Q: The target is a DUF3568 family protein from Phycisphaera mikurensis: MFAPLWAWCLLASLAAIGGCQTRQPGVKSAFGSQYAIVASTVADTTEAAAAVLEEMGLEEVTATATDVDGEITGFTRERTRVEVYAAQEDPTRTEVSVMVGAMGEAAVGTEIIARIREKLGR

The starting antibody Fv, numbered sequentially along each chain, is: VH: EVQLVESGGGLVQPGGSLRLSCAASGYDFDSYVINWVRQAPGKGLEWVGRINPSFGYKQYSGKFKGRFTISADTSKNTAYLQMNSLRAEDTAVYYCARSKRGRRFPMDVWGQGTLVTVSS VL: DIQMTQSPSSLSASVGDRVTITCRSSQSLDDDGLGAFLEWYQQKPGKAPKLLIYKASNLQSGVPSRFSGSGSGTDFTLTISSLQPEDFATYYCFQNDDDSLTFGQGTKVEIK

Computed backbone of the complex, before any changes:
């Protein structure tokens, strides 16, 4: 079992409350998912998300996309399901959302979004 | 044809319990969220809660204070609403409705509803 | 929770009239440049609701083009440009923002 989140924050840094997970501007949480807008198309966002999941070592990574939505799924070695969904906001912007496991691992979901943005070049 | 069919409604006394079912067909059940919405006779619509069947993640309106439990059985393409400690004000038609998996998608297909009457 | 208030509660209109229904939220529904997650549903007597509009202004597939939605922030409008006999119904707004999901109280449209 993982140590409690508060225990990590207290041991890790002087910026205790905000320092135990990566903060990303414009990333919000709702309904067990983390989500953000990226300045990219659905196709490019879907491709980037698939690559990110593969680079993180997820198994059984699959991706499907249309012009207006995309879905990427994979499993961790511990068999935690990860799902990334891309939805077109307009031709140049996509909403990406990430759900990690049934309990919604916010730190992991936020990290996945950060890596997707990095792969797309901001 | 995409279809949602609610069942399990009926007459129950105050303090009683009832389980509603929402049977889905014609689409990939795991790709959609199931919402429960109710409507008291002559009144407006009220959102009850929802479930992401793939993850089992649930969300409820705060009005029900843990009296209602939403679940799903993906092997049966069915969502459930367990209602406990029923009150007269829970008398309503209960609808299920799907929304695309993800966040903030609208309820694009609805069932026809099942009536729950809570009366002595 | 966000409260949604519709106006008017009911109205009577003739076939061919332009009908406008408003919906006001207790707090802004705008979200980081995505627009508002505000939906409109139509319900006829004895029937389940039917989706008309999502994300404030997007028309659902199969819905007649006489229906349109607009608005942002706290004020939203459903417009029926030329009322038809089949538009006799009750209309509900619904906000789908973050973890707060609520319907307005409804607006009943009756034909004169």
């Amino acid at each position: 079992m993982f140590a409690p989140l508060w225990a990590w924050c207290l041991l890790a840094s002087l910026a205790a409350i905000g320092g135990c997970q990566t903060r990303q501007p414009g990333v919000k949480s709702a309904f067990g998912s983390q989500y953000a807008i990226v300045a990219s198309t659905v196709a490019d966002t879907t491709e980037a998300a698939a690559a990110v999941l593969e680079e993180m070592g997820l198994e059984e990574v699959t991706a499907t996309a249309t012009d207006v939505d995309g879905e990427i799924t994979g499993f961790t070695r511990e068999r935690t399901r990860v799902e990334v969904y891309a939805a077109q906001e307009d031709p140049t912007r996509t909403e990406v959302s990430v759900m990690v496991g049934a309990m919604g691992e916010a730190a992991v979901g936020t990290e996945i979004i950060a890596r997707i943005r990095e792969k797309l070049g901001r | 044809e995409v279809q949602l069919v609610e069942s399990g409604g009926g007459l129950v006394q105050p303090g009683g319990s009832l389980r509603l079912s929402c049977a889905a067909s014609g689409y990939d059940f795991d790709s959609y969220v199931i919402n429960w919405v109710r409507q008291a006779p002559g009144k407006g619509l009220e959102w009850v809660g929802r479930i992401n069947p793939s993850f089992g993640y649930k969300q409820y309106s705060g009005k029900f204070k843990g009296r209602f439990t939403i679940s799903a059985d993906t092997s049966k393409n069915t969502a459930y609403l367990q209602m406990n400690s029923l009150r007269a004000e829970d008398t309503a038609v209960y609808y299920c409705a799907r929304s695309k998996r993800g966040r903030r998608f609208p309820m694009d297909v609805w069932g026809q509803g099942t009536l729950v009457t809570v009366s002595s | 929770d966000i409260q949604m208030t519709q106006s008017p509660s009911s109205l009577s209109a003739s076939v061919g009239d332009r009908v406008t229904i408003t919906c006001r939220s207790s707090q802004s529904l705008d979200d980081d440049g995505l627009g508002a997650f505000l939906e409109w549903y139509q319900q006829k007597p004895g029937k389940a609701p039917k989706l008309l509009i999502y994300k404030a202004s997007n028309l659902q597939s199969g819905v007649p083009s006489r229906f349109s939605g607009s608005g942002s922030g706290t004020d939203f409008t459903l417009t029926i440009s030329s009322l038809q006999p089949e538009d006799f119904a009750t209309y509900y707004c619904f906000q789908n923002d973050d973890d707060s999901l609520t319907f307005g109280q409804g607006t009943k449209v009756e034909i004169k």

A: Every structure and effect here comes from a computed prediction of the interface, not from measurement.

Q: Tell me plainly whether changing VH arginine 101 to tyrosine helps or harms binding.

A: It harms predicted binding. VH Arg101, in CDR-H3, forms salt bridges with target Glu71 and Glu83, despite lying near target Arg81. Tyrosine leaves the binder without a reliable placement, probably because those acids favor a positive partner.

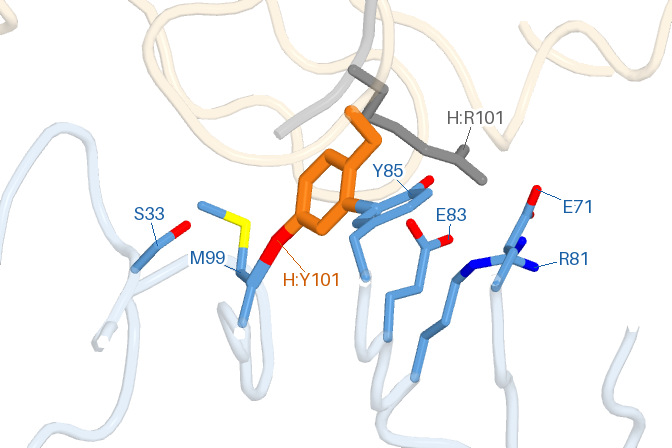
VH arginine 101 to tyrosine, with the old side chain gray, the new one orange, and target residues, including Glu71 and Glu83, blue. These views use one predicted model apiece and draw its polar contacts as dashes; the description keeps to bonds found in a majority of the models.

Q: If the binder carried VH tyrosine 57 to arginine, would binding get stronger?

A: No, it is predicted to weaken. VH Tyr57, in CDR-H2, rests against target Phe31, Gly32 and Met99. The variant's docking is uncertain, but this largely nonpolar patch plausibly suits a ring better than a charge.

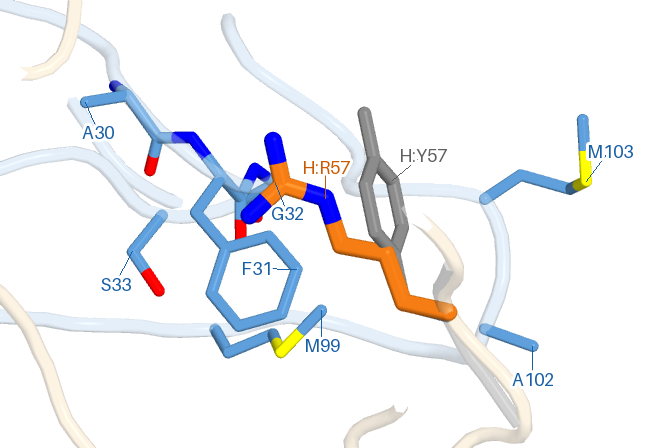
VH tyrosine 57 to arginine, overlaid on the parent's pose beside target Phe31, Gly32 and Met99.

Q: Does VH phenylalanine 55 to asparagine make this a weaker binder?

A: Yes, weaker in the prediction. VH Phe55 lies across target Arg81, Glu83, Met99, Gly101 and Ala102. No dependable arrangement emerges with asparagine, which is probably too small and polar to cover that surface.

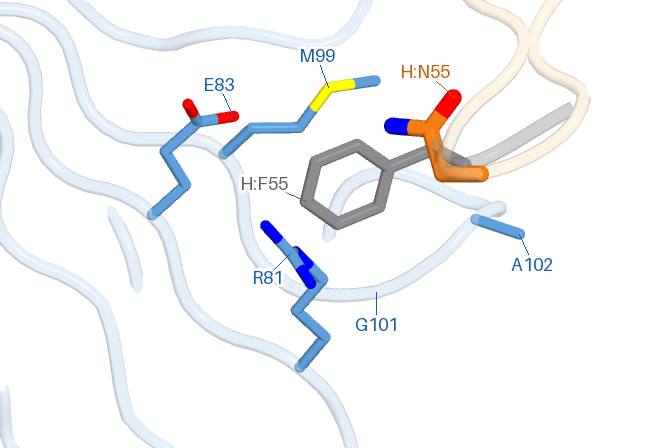
VH phenylalanine 55 to asparagine, overlaid on the parent's pose near target Arg81, Met99 and Ala102.

Q: Do VH serine 54 to aspartate and phenylalanine 55 to tyrosine together help or harm?

A: They harm modelled binding. VH Ser54 only grazes target Arg81, at the edge of the patch under VH Phe55. Aspartate might repel target Glu83, or the added hydroxyl might fit poorly, but the new contacts are unresolved.

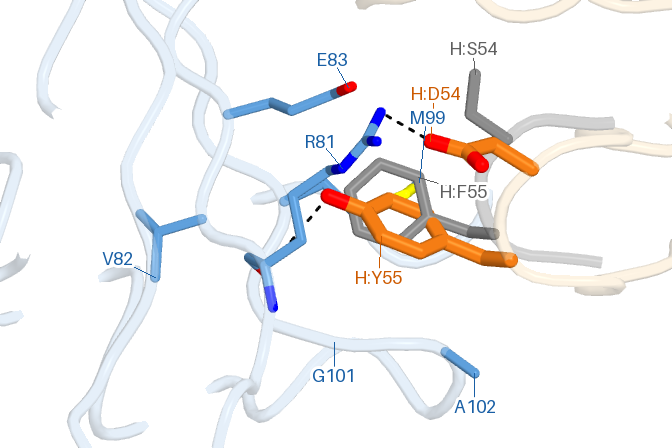
VH serine 54 to aspartate and phenylalanine 55 to tyrosine, with target Arg81, Glu83 and Met99.

Q: Would VH arginine 50 to isoleucine with VL aspartate 99 to alanine strengthen binding?

A: No, it is expected to weaken. VH Arg50 presses against target Phe31, while VL Asp99, in CDR-L3, hydrogen-bonds to that residue's backbone. Alanine's side chain cannot make that bond, though the uncertain structure leaves either change a possible cause.

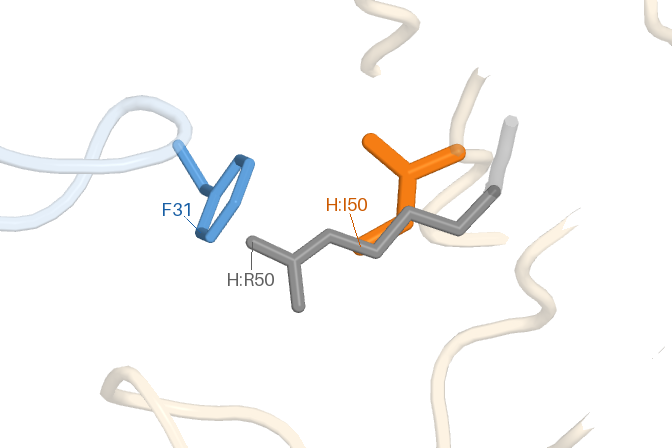
VH arginine 50 to isoleucine, beside target Phe31.

Q: Is the binder weaker with VL aspartate 32 to asparagine?

A: Yes, it is predicted to be weaker. VL Asp32, in CDR-L1, only brushes target Gly26 and Lys28, and the variant has no trustworthy placement. The contacts explain little, although longer-range attraction to the lysine may matter.

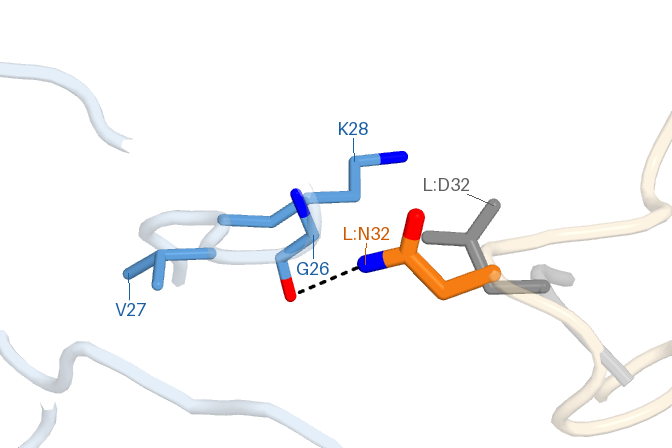
VL aspartate 32 to asparagine, near target Gly26 and Lys28.

Q: Does VL leucine 34 to lysine help or harm?

A: It harms computed binding. VL Leu34 sits against target Ile37 and Glu95. Where lysine would settle is unclear, but nonpolar contact with the isoleucine seems worth more than a charge near the glutamate.

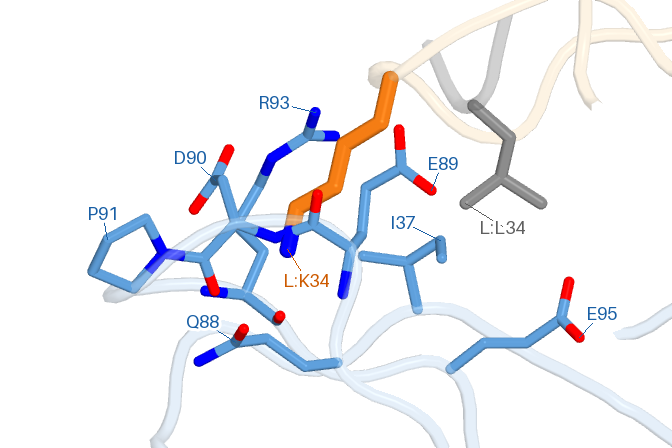
VL leucine 34 to lysine, overlaid on the parent's pose near target Ile37 and Glu95.

Q: With VH tyrosine 57 to arginine and arginine 101 to phenylalanine, would binding get stronger?

A: No, predicted binding weakens. This step removes both the ring against target Phe31 and the charge pairing with target Glu71 and Glu83. The docking becomes doubtful, echoing the single changes at these positions.

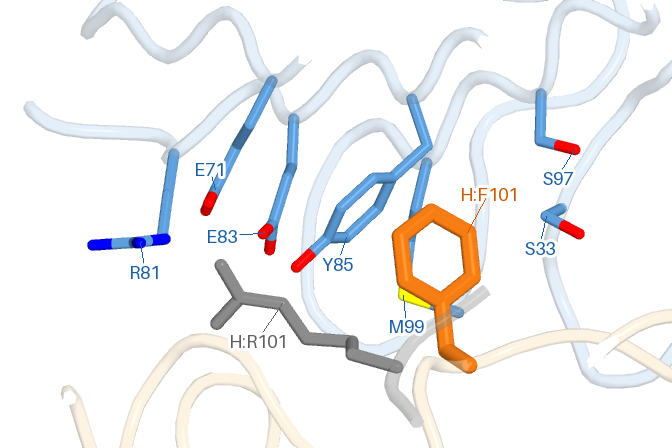
VH arginine 101 to phenylalanine, with target Glu71, Glu83 and Tyr85.

Q: I wonder whether VH tyrosine 57 to phenylalanine with VL aspartate 31 to asparagine makes a weaker binder.

A: Yes, a weaker one as modelled. The VH ring loses only its hydroxyl, while VL Asp31 gives up the charge behind its salt bridge to target Lys28. Either loss could matter, and the new contacts cannot be read reliably.

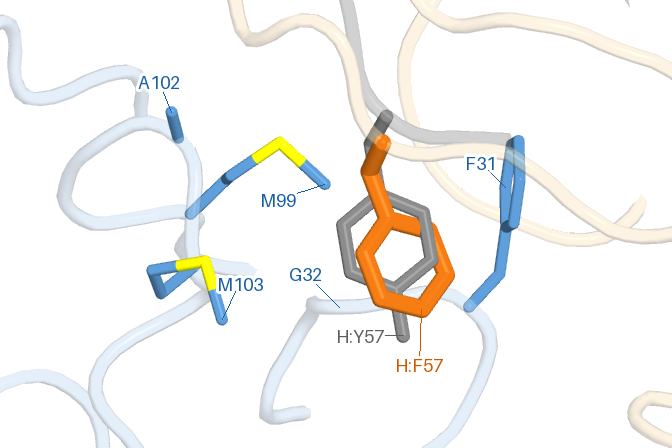
VH tyrosine 57 to phenylalanine, beside target Phe31, Gly32 and Met99.

Q: Tell me whether VL aspartate 31 to tyrosine plus aspartate 98 to tyrosine helps or harms.

A: It harms predicted binding. VL Asp98 has no consistent target contact, and the variant's placement is unsettled. Losing the bridge from VL Asp31 to target Lys28 is again a suspect, but so is the added bulk.

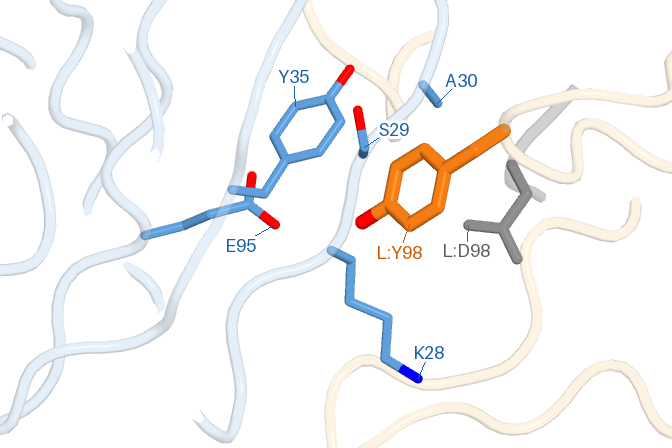
VL aspartate 98 to tyrosine, near target Lys28, Ser29 and Ala30.

Q: If the binder carried VH valine 33 to isoleucine and lysine 58 to serine, would binding get stronger?

A: Yes, it is predicted to strengthen, and both changes enter the parent sequence. VH residue 33, in CDR-H1, still leans on target Phe31, and VH residue 58 still only skims it. Elsewhere, VL Asp98 gains contact with target Ala30. The larger isoleucine may fit the ring more snugly, but neither change can take the credit alone.

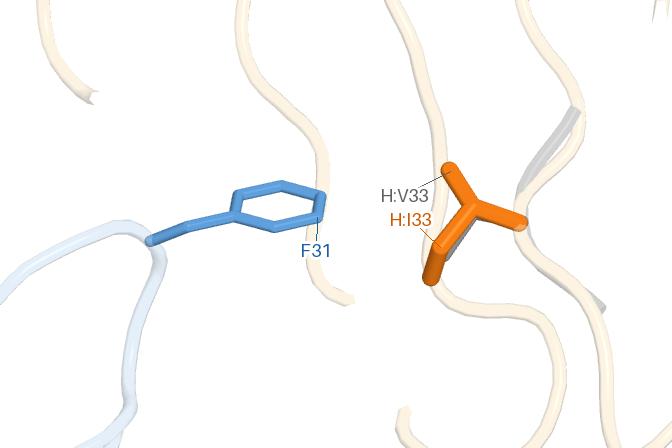
VH valine 33 to isoleucine, beside target Phe31.

Q: Do VH arginine 50 to asparagine and arginine 103 to glutamine weaken this new parent?

A: Yes, predicted binding is far weaker. In the parent, VH Arg50 contacts target Phe31, while VH Arg103 lies against target Tyr35 and forms a salt bridge with target Glu95. The shorter, neutral replacements probably cannot sustain these contacts, and no clear docking emerges.

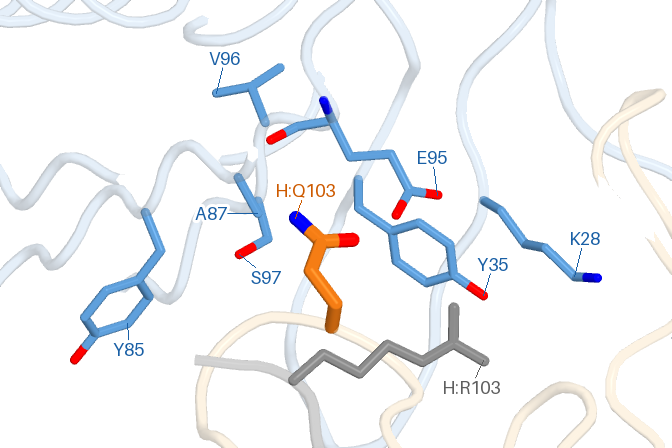
VH arginine 103 to glutamine, with target Lys28, Tyr35 and Glu95.

Q: Do VH serine 54 to asparagine and phenylalanine 55 to tyrosine help or harm?

A: They greatly harm modelled binding. VH Ser54 lightly touches target Arg81 and Glu83, beside the broad footprint of VH Phe55. The variant cannot be placed with confidence. Both paired changes here suggest little room for larger polar groups, without showing which position objects.

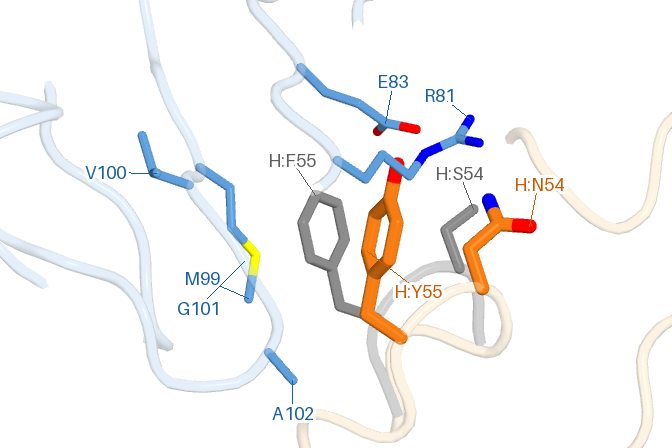
VH serine 54 to asparagine and phenylalanine 55 to tyrosine, overlaid on the parent's pose near target Arg81, Glu83 and Met99.

Q: Would VH arginine 101 to lysine with VL lysine 55 to glutamate strengthen binding?

A: Yes, predicted binding gets much stronger, and both join the parent sequence. VH Lys101 keeps the salt bridge to target Glu83 and contact with target Tyr85. It loses the bridge to target Glu71 and a hydrogen bond to that tyrosine, but escapes the like charge of target Arg81. VH Ser31 now hydrogen-bonds to target Glu71, and VH Ser54 bonds to target Glu83 while resting against target Arg81.

The VL change, in CDR-L2, trades a salt bridge with target Glu89 for an apparent repulsion. The contacts therefore make the VH rearrangement the likelier explanation, but this step does not separate the two.

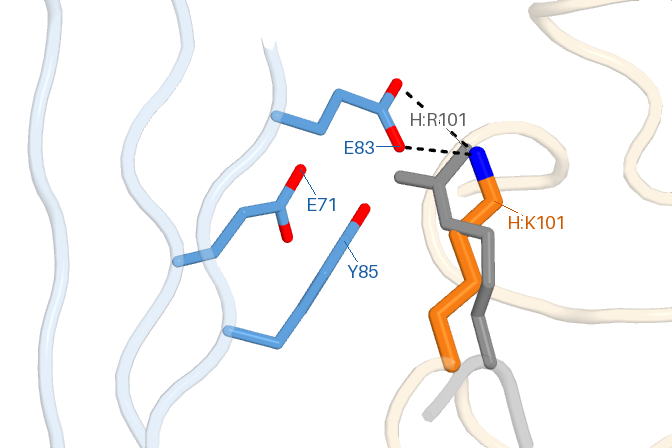
VH arginine 101 to lysine, with target Glu71, Glu83 and Tyr85.

Q: Does VH isoleucine 51 to alanine make a weaker binder?

A: Yes, far weaker in the prediction. Either residue hardly reaches target Phe31, so the contacts do not explain it. Isoleucine may support the shape of CDR-H2 from within.

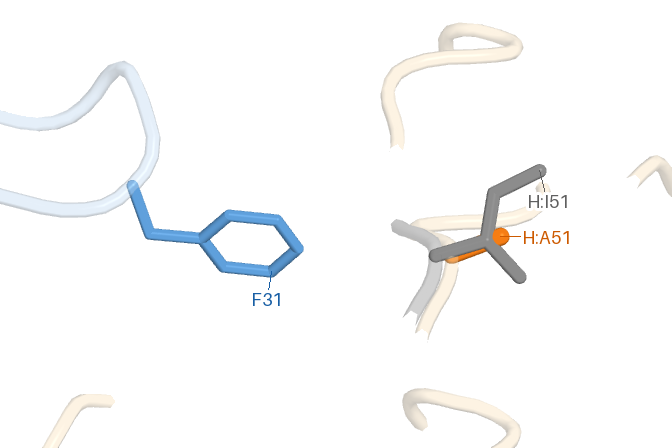
VH isoleucine 51 to alanine, near target Phe31.

Q: Does VH phenylalanine 105 to tyrosine help or harm?

A: It helps predicted binding and is kept. The ring's contact with target Ala87 becomes marginal, while VH Arg103 gains contact there and a salt bridge to target Glu89. VH Asp28 no longer sits near the like-charged target Glu71. However, VH Ser31 loses its hydrogen bond to that glutamate, and VH Lys100 fits less closely against target Asp69, though their salt bridge remains. The benefit seems indirect.

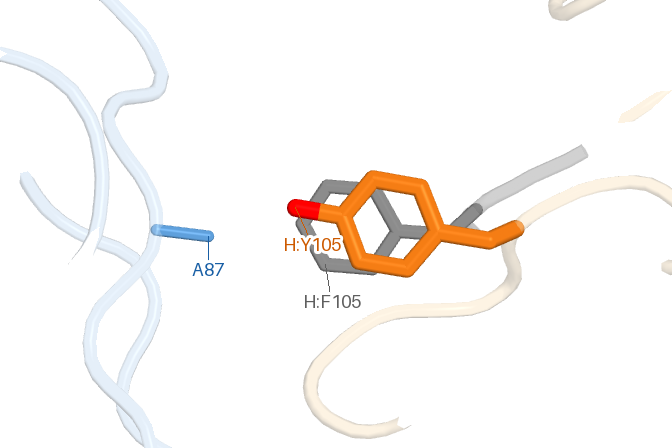
VH phenylalanine 105 to tyrosine, beside target Ala87.

Q: Which design is best overall?

A: The one with VH Ile33, Ser58, Lys101 and Tyr105, plus VL Glu55. Its interface is confidently modelled, and it is predicted to bind far better than the start: VH: EVQLVESGGGLVQPGGSLRLSCAASGYDFDSYIINWVRQAPGKGLEWVGRINPSFGYSQYSGKFKGRFTISADTSKNTAYLQMNSLRAEDTAVYYCARSKKGRRYPMDVWGQGTLVTVSS VL: DIQMTQSPSSLSASVGDRVTITCRSSQSLDDDGLGAFLEWYQQKPGKAPKLLIYEASNLQSGVPSRFSGSGSGTDFTLTISSLQPEDFATYYCFQNDDDSLTFGQGTKVEIK

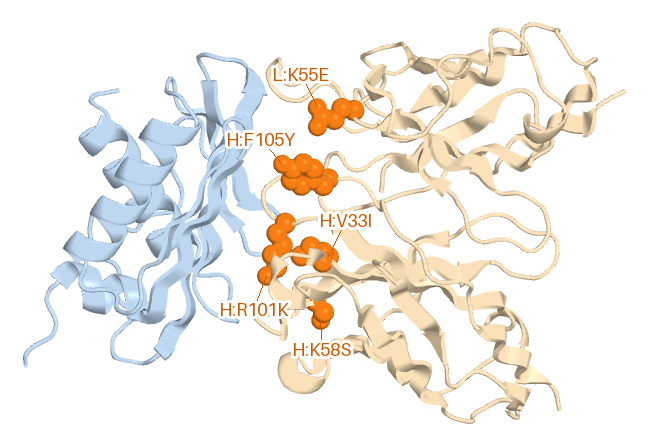
The final complex, with the target pale blue, the binder pale orange, and side chains that differ from the start as orange spheres.

Q: What does this target want from a binder?

A: The predictions favor surrounding target Phe31 with VH Ile33, Arg50, Asn52, Tyr57 and Gln59, while VL Asp99 hydrogen-bonds to its backbone. They favor the aromatic VH Phe55 and Tyr57 over target Met99, a small hydrogen-bonding serine at VH 54, and the nonpolar VL Leu34 against target Ile37.

They also favor complementary charges: VH Lys100 with target Asp69, VH Lys101 with target Glu83, VH Arg103 with target Glu89 and Glu95, and VL Asp31 with target Lys28.

They disfavor aromatics at VH 101, positive charges at VH 57 or VL 34, and asparagine at VH 55. Shrinking VH Ile51 or neutralizing VL Asp32 also lowers predicted binding, so a residue with little target contact is not necessarily free to change.